Mutational analysis of a nanobody against a Dam-replacing protein HTH domain

The chosen site on the helix-turn-helix (HTH) domain of a Dam-replacing protein poses a problem of solvation. Its helices, strands and loops present arginines, histidines and amides, with few hydrophobic side chains, so a binder must compensate for the water it displaces. The binder here is a nanobody, numbered sequentially along its chain.

Target sequence: MSIEEAIIRVFKNKPNKIFAVQEIYSDFEEYYDLSDYQRQLDSNHPQPRFHHEIRSVLAKLEHDGIIIRIGRNERKLAKNT

Starting nanobody: QVQLVESGGGLVQAGGSLRLSCAASGYSIDDLDVGWFRQAPGKEREGVAAMDSLTRETLYADSVKGRFTISRDKGKNTVYLQMDSLKPEDTATYYCAALDENGYRPPLTHWGQGTQVTVSS

This is the structural model for those sequences.
Amino acid sequence: MSIEEAIIRVFKNKPNKIFAVQEIYSDFEEYYDLSDYQRQLDSNHPQPRFHHEIRSVLAKLEHDGIIIRIGRNERKLAKNT
Amino acid sequence: QVQLVESGGGLVQAGGSLRLSCAASGYSIDDLDVGWFRQAPGKEREGVAAMDSLTRETLYADSVKGRFTISRDKGKNTVYLQMDSLKPEDTATYYCAALDENGYRPPLTHWGQGTQVTVSS
Repeated sequence: MSIEEAIIRVFKNKPNKIFAVQEIYSDFEEYYDLSDYQRQLDSNHPQPRFHHEIRSVLAKLEHDGIIIRIGRNERKLAKNT
Repeated sequence: QVQLVESGGGLVQAGGSLRLSCAASGYSIDDLDVGWFRQAPGKEREGVAAMDSLTRETLYADSVKGRFTISRDKGKNTVYLQMDSLKPEDTATYYCAALDENGYRPPLTHWGQGTQVTVSS
């Protein structure tokens, strides 16, 4: 399962929920088995490696209309997905 | 536009302490994931410490755990790195980094110019 597929499952499991990004990080681990490397501090960004990857995917999913941003760090599944 | 200026580097003997500062402008550090990185000559840059913009949770490289502490002062819009029990292997250029408003687009990290830390044996 890809990171993108796992994130989509997070949203679809709770389709009416407004997620804080921290709740996405936590629920993501139910669908994706993180390595020690992915949990370590990134070499280029001030966050764990997997947090950076998730935020990049969230930006893509928002651009594609699959999720919508409700607030600064809040996301939900778009109605027609 | 985020601008970051590091200060507080210098020469210190092994076992000593330094406190690095990173003054931010153009954006509030409360809204940013912030961290410290270091690079010694001829080596790849490595993450040292980071703090989450929302939870304030911290993460450290294994090599500095228990010796280094990241913190912030909202009133001064400044990020700190307290470095205790310094070792010669901590010698590097230290960079402050901040992740730009991340909820709306692909993440973008802004970097300071760096401050030199030299730990003599």

All structures and binding outcomes below are predicted by computer rather than measured. Mutations are always in the nanobody, and each mutant is compared with the working design, the best obtained up to that point.

1. Gly35Ser and Gly103Ser replace glycines that graze the target, the first at Pro46 and the second at Glu62 and Arg69. Their predicted effect on binding is severely detrimental. No reliable pose emerges, so contacts cannot explain the result; either position may need glycine's small size or flexibility.

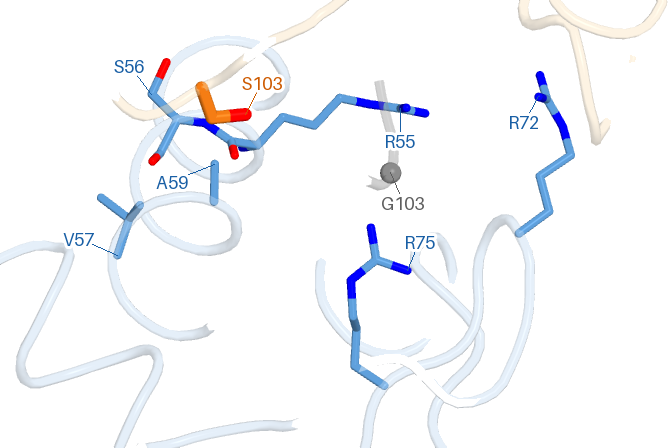
Gly103Ser is overlaid on the earlier pose near target Arg55, Ala59 and Arg72, with the old side chain gray, the new orange and target residues blue. Only one of the repeated predictions is pictured each time, with dashes for its possible hydrogen bonds; the description keeps to bonds found in a majority of the models.

2. Asp31Asn and Glu101Asp alter residues facing target Arg72, which Asp31 engages through packing and a backbone hydrogen bond and Glu101 only brushes. With this pair, predicted affinity rises. Asn31 still rests against Arg72, while Asp101 forms a salt bridge with target Arg55, suggesting that the shorter acid places its charge better. Both mutations enter the working design.

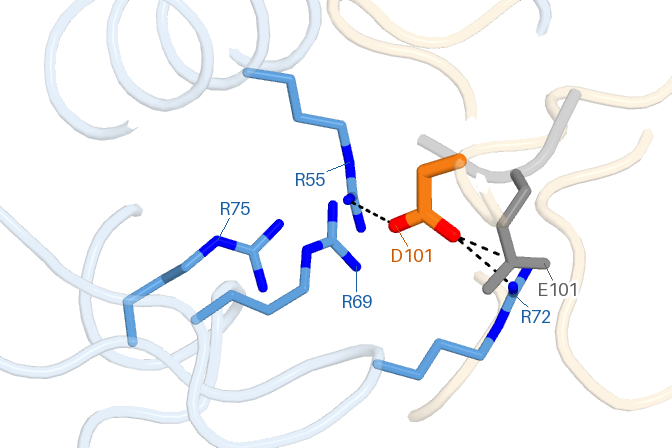
Glu101Asp is shown with target Arg55, Arg69, Arg72 and Arg75.

3. Asp33Tyr removes a hydrogen-bond partner of target Gln47, and Ser53Arg replaces a residue at the fringe of target Gln22 and Arg55. For this mutant, predicted binding is lower. Tyr33 lies against target Pro46, Gln47 and Arg55, hydrogen-bonding to the last, but Arg53 approaches target Arg55 and Arg72. Repulsion between like charges may outweigh the added contact.

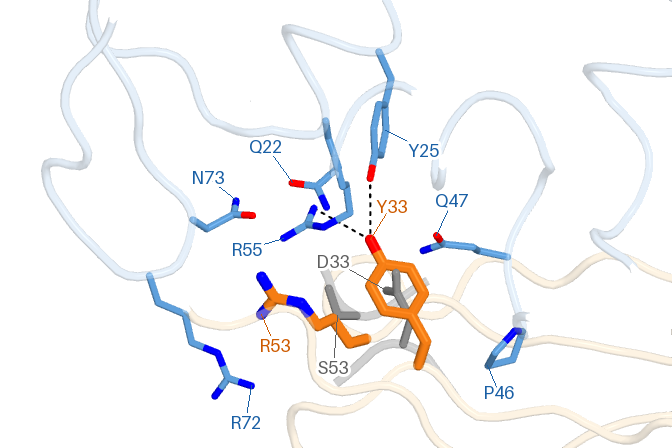
Asp33Tyr and Ser53Arg are shown with target Pro46, Gln47, Arg55 and Arg72.

4. Leu32Lys and Leu99Thr replace leucines that respectively skim target Arg72 and sit against target Pro46. Note that the pair is expected to weaken the complex. Lys32 finds no lasting partner, and Thr99 still meets Pro46. Although nanobody Asp52 gains a salt bridge to target Arg55, the added positive charge or reduced nonpolar surface may cost more.

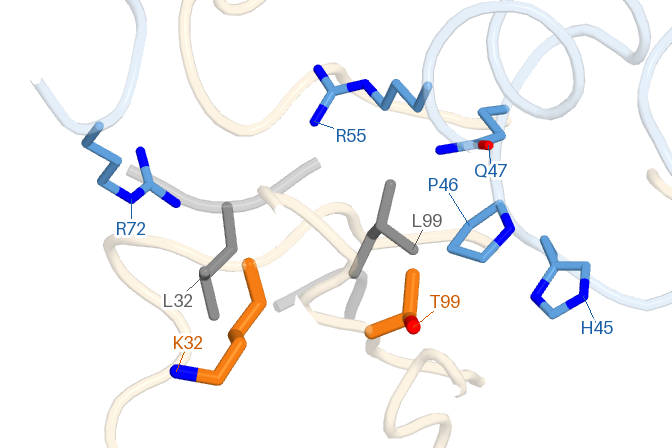
Leu99Thr and Leu32Lys are shown with target His45, Pro46 and Arg72.

5. Asp33Tyr, Gly35Glu, Asp101Thr and Thr109Ser alter, respectively, a hydrogen bond to target Gln47, a faint contact with target Pro46, the salt bridge to target Arg55 and a hydrogen bond to target His45. The computed effect is strongly unfavorable, and the mutant cannot be placed with confidence. Losing the salt bridge and crowding position 35 are plausible but inseparable causes.

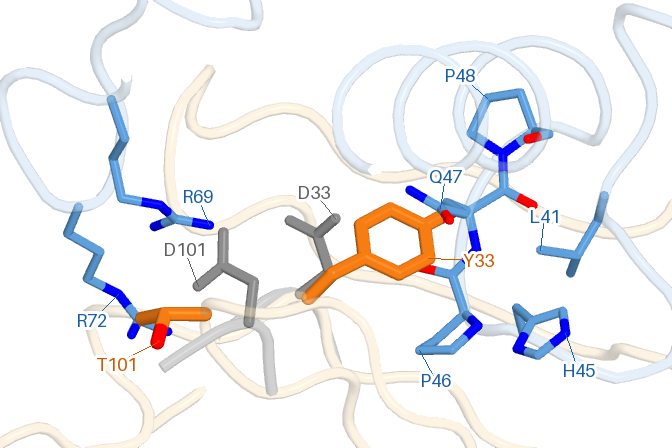
Asp101Thr and Asp33Tyr are overlaid on the earlier pose, with target Pro46, Gln47, Arg69 and Arg72.

6. Ser53Thr, Leu54Phe and Thr55Val change a stretch where Leu54 and Thr55 lean on target Gln22 and Ser53 lies just within its reach; Pro106Ser changes a marginal neighbor of target Ser56 and Ala59. With these mutations, predicted affinity falls sharply. Val55 stays on Gln22, Phe54 shifts to target Arg72 and Asn73, and Thr53 and Ser106 lack steady partners. The aromatic ring may fit the Gln22 surface poorly.

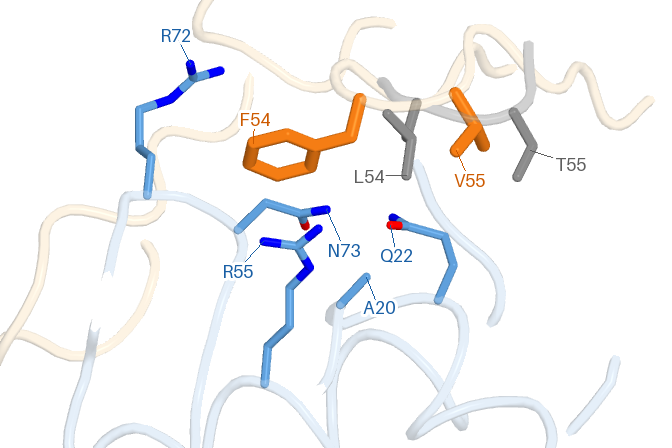
Leu54Phe and Thr55Val are shown with target Gln22, Arg72 and Asn73.

7. Leu59Ile changes a residue lying against target Leu41 and Pro48, and Ala97Val one that scarcely reaches target Pro46. Predicted binding for this mutant is essentially steady. Ile59 keeps its partners and adds target Gln40, and Val97 settles against Pro46, but nanobody Trp111 leaves target Asn44. These conservative changes seem tolerated, though neither is carried forward.

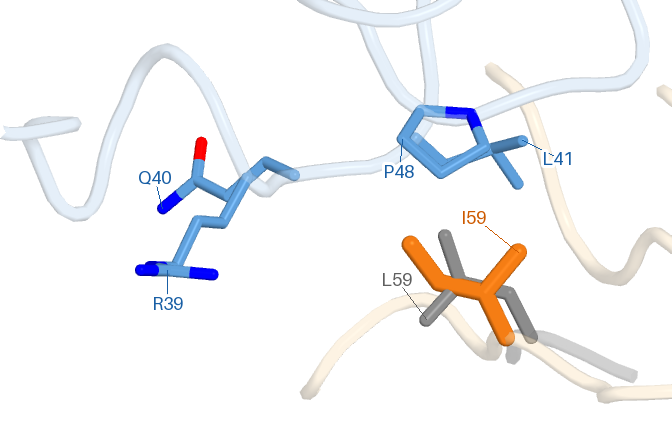
Leu59Ile is shown with target Gln40, Leu41 and Pro48.

8. Thr55Tyr enlarges a residue resting on target Gln22, while Arg105Thr shortens one loosely adjoining target Ala59 and Glu62. A weaker complex is expected. Tyr55 remains on Gln22 and Thr105 meets Ala59. The contacts offer little explanation, although attraction between Arg105 and Glu62 may be lost.

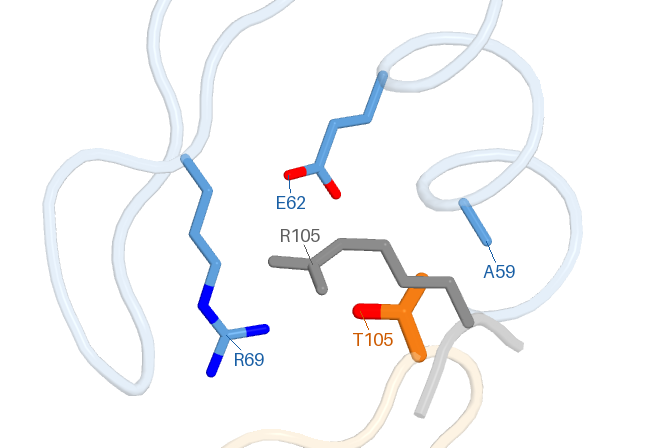
Arg105Thr is shown with target Ala59, Glu62 and Arg69.

9. Tyr27Asp replaces a ring that lies against and hydrogen-bonds to target Arg72. It is accompanied by Gly35Asn, beside target Pro46, and by Leu54Met and Thr55Tyr, both at target Gln22. The predicted effect is markedly detrimental. Asp27 forms a salt bridge with Arg72, Asn35 bonds to the Pro46 backbone, and Met54 and Tyr55 reach target Glu23. However, nanobody Phe37 and Arg45 lose target Asn44, and Ala50 loses Pro46, suggesting that a side chain at 35 displaces the target loop.

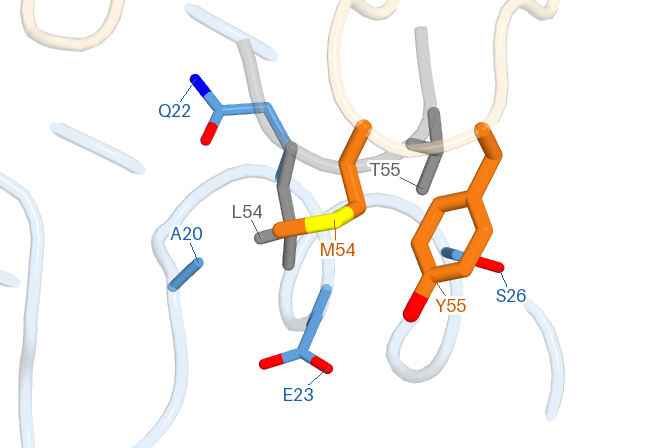
Leu54Met and Thr55Tyr are shown with target Gln22 and Glu23, the old binder overlaid on the new pose.

10. Asp100Tyr replaces an acid in slight contact with target Arg72, and Thr109Val removes a hydroxyl bonded to target His45. With both, modelled affinity increases. Tyr100 lies against Arg72, Val109 covers His45 and target Pro46, and nanobody Asp101 gains hydrogen bonds to target Gln47 and Arg55. Aromatic rings pair well with arginine, and valine suits the surfaces of histidine and proline, so either may contribute. This mutant becomes the working design.

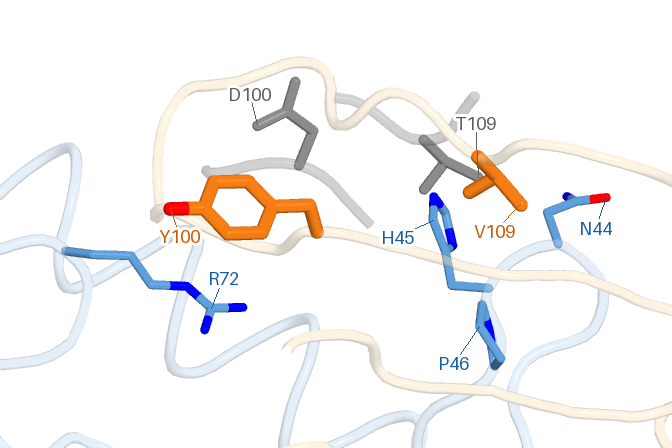
Thr109Val and Asp100Tyr are shown with target His45, Pro46 and Arg72.

11. Ala50Phe acts at target Leu41 and Pro46, Leu54Asn at target Gln22, and Gly103Asp near target Arg69. Arg105Ala removes a side chain now lying along target Arg55 and hydrogen-bonded to target Ser56. For this combination, predicted binding is much lower. Phe50 extends to target His45 and Gln47, Asn54 bonds to Gln22 and Asp103 pairs with Arg69, but Ala105 disengages and nanobody Tyr100 loses target Arg72. The new contacts apparently come at the expense of established ones.

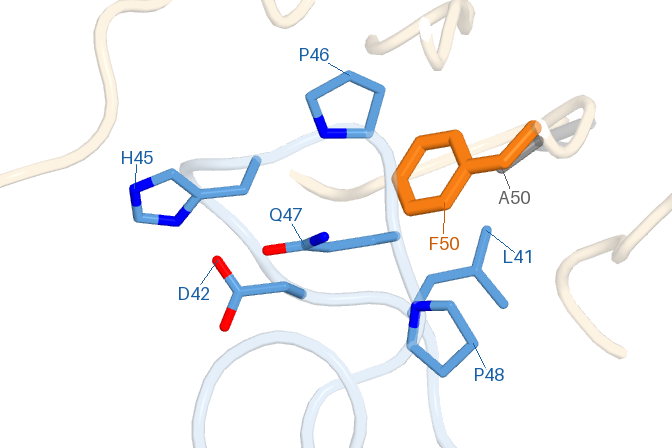
Ala50Phe is shown with target Leu41, His45, Pro46 and Gln47.

12. Ala50Ser adds a hydroxyl beside target Leu41 and Pro46, and Tyr100Ser removes the ring from target Arg72. Note that these mutations are expected to loosen the complex. Ser50 retains only Pro46, Ser100 has no stable contact, and nanobody Asp101 loses hydrogen bonds to target Gln47 and Arg55. Tyr100 may therefore help to position its neighbor.

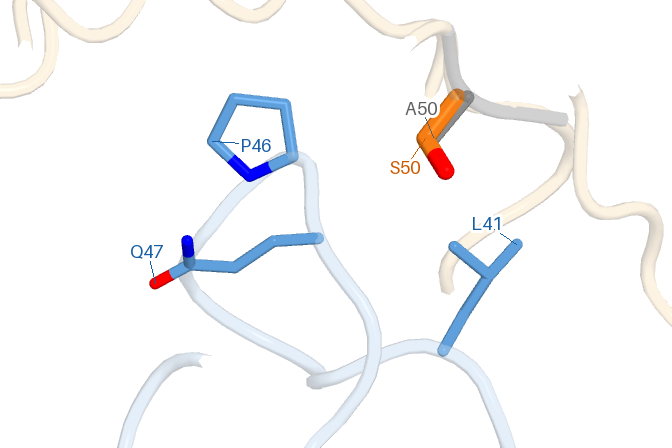
Ala50Ser is shown with target Leu41, Pro46 and Gln47.

13. Leu54Phe alters the contact with target Gln22, and Tyr100Asp restores the original acid opposite target Arg72. The computed effect on binding is unfavorable. Phe54 stays on Gln22, but Asp100 finds no partner, and the same Asp101 hydrogen bonds disappear. Opposite charge alone seems insufficient to engage Arg72 from here.

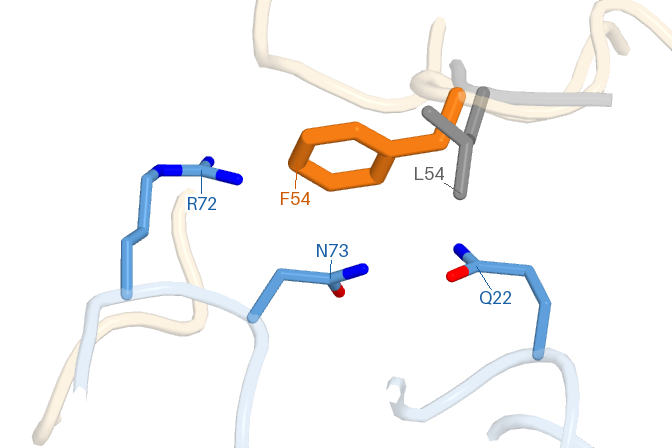
Leu54Phe is shown with target Gln22, Arg72 and Asn73.

14. Asp33Asn neutralizes a residue now only grazing target Pro46 and Gln47, while Tyr100Phe deletes the hydroxyl from the ring on target Arg72. With these changes, predicted affinity declines. Asn33 bonds to the Pro46 backbone, Phe100 largely withdraws from Arg72, and nanobody Asp101 rearranges its hydrogen bonds. Either the lost charge or the lost hydroxyl could be responsible.

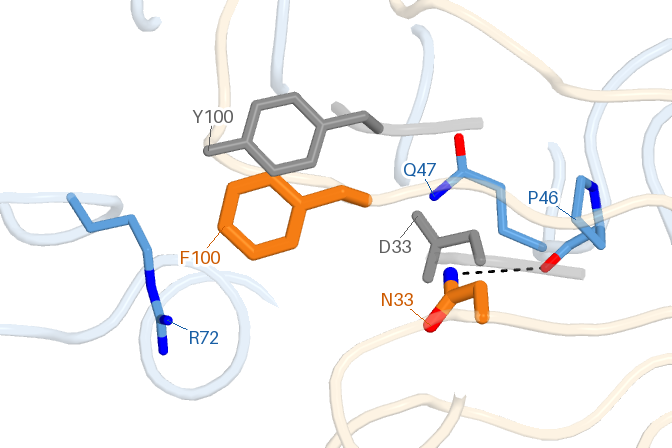
Asp33Asn and Tyr100Phe are shown with target Pro46, Gln47 and Arg72.

15. Leu54Trp enlarges the residue on target Gln22, and Ala97Gly removes a methyl group bordering target Pro46. For this mutant, modelled binding is far lower. Trp54 adds target Asn73 and Gly97 remains near Pro46, but nanobody Asp101 loses packing and a backbone hydrogen bond with target Arg55. Bulk at 54 or flexibility at 97 may unsettle the loop carrying Asp101.

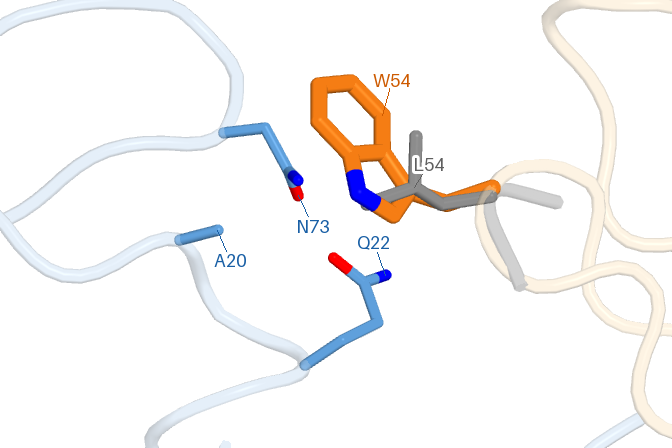
Leu54Trp is shown with target Ala20, Gln22 and Asn73.

16. Ala50Val and Leu99Val change residues flanking target Pro46, Tyr104Trp one against target Arg69, and Arg105Thr one along target Arg55 and Ser56. The complex is expected to weaken greatly. Both valines touch Pro46, but Trp104 moves to target Glu62, Thr105 merely skims target Ala59, and Asp101 again loses hydrogen bonds. Disruption around Arg55 and Arg69 is a likely cause.

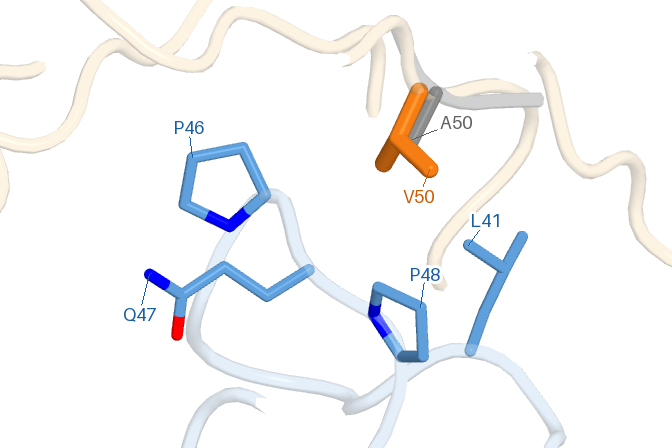
Ala50Val is shown with target Leu41, Pro46 and Gln47.

17. Asp52His replaces a hydrogen-bond partner of target Gln22, and Leu99Phe enlarges the residue on target Pro46. The predicted effect is severely adverse. Nanobody His52 touches Gln22 without bonding, and Phe99 spreads across target His45, Pro46, Gln47 and Arg55, while nanobody Tyr100 leaves target Arg72. The larger ring may wedge neighboring contacts apart.

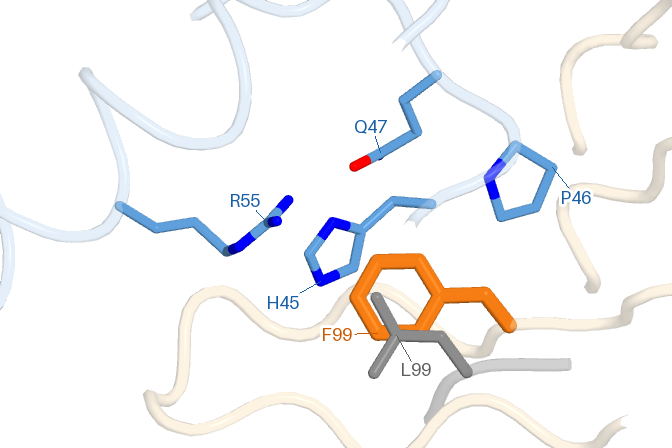
Leu99Phe is shown with target His45, Pro46, Gln47 and Arg55.

18. Leu32Tyr, Glu57Leu and Pro106Glu alter residues without persistent target contacts, and Ala97Thr one on the margin of target Pro46. With this set, predicted affinity rises. Tyr32 and Leu57 remain unengaged and Thr97 marginal, whereas Glu106 hydrogen-bonds to target His45 and His52. A carboxylate suits these histidine donors and is the likeliest contributor, although no mutant isolates it. All four mutations are retained.

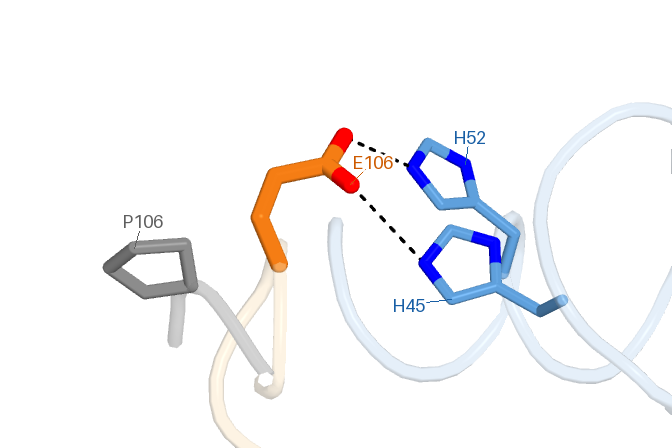
Pro106Glu is shown with target His45 and His52, the old binder overlaid on the new pose.

This last mutant is the best overall, with a confidently modelled interface and far better predicted binding than the starting nanobody. It carries Asp31Asn, Leu32Tyr, Glu57Leu, Ala97Thr, Asp100Tyr, Glu101Asp, Pro106Glu and Thr109Val.

Final nanobody: QVQLVESGGGLVQAGGSLRLSCAASGYSIDNYDVGWFRQAPGKEREGVAAMDSLTRLTLYADSVKGRFTISRDKGKNTVYLQMDSLKPEDTATYYCTALYDNGYREPLVHWGQGTQVTVSS

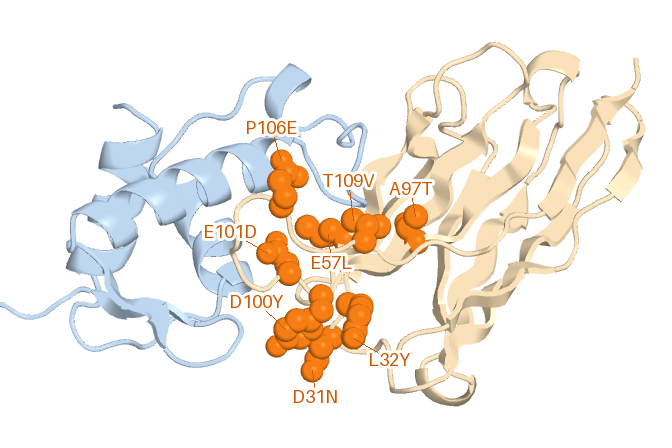
The final complex is shown with the target pale blue, the binder pale orange and side chains differing from the start as orange spheres.

Because every mutant combines mutations, preferences at single positions are inferences. The predictions favor short or well-placed acids opposite the target's polar groups: Asp101 at target Arg55, Tyr25 and Gln47, Asp33 at target Gln47, and Glu106 at target His45 and His52. They favor tyrosines at 100 and 104, against target Arg72 and Arg69, with Arg105 retained beside target Arg55.

Around the target's Leu41–Pro48 loop, the predictions favor a close nonpolar fit from Phe37, Ala50, Leu99, Val109 and leucine or isoleucine at 59, with Leu54 covering target Gln22. They argue against side chains at Gly35 or Gly103, new positive charge near the target's arginines, and larger rings at 50, 54 or 99, where added contact repeatedly accompanies poorer predicted binding.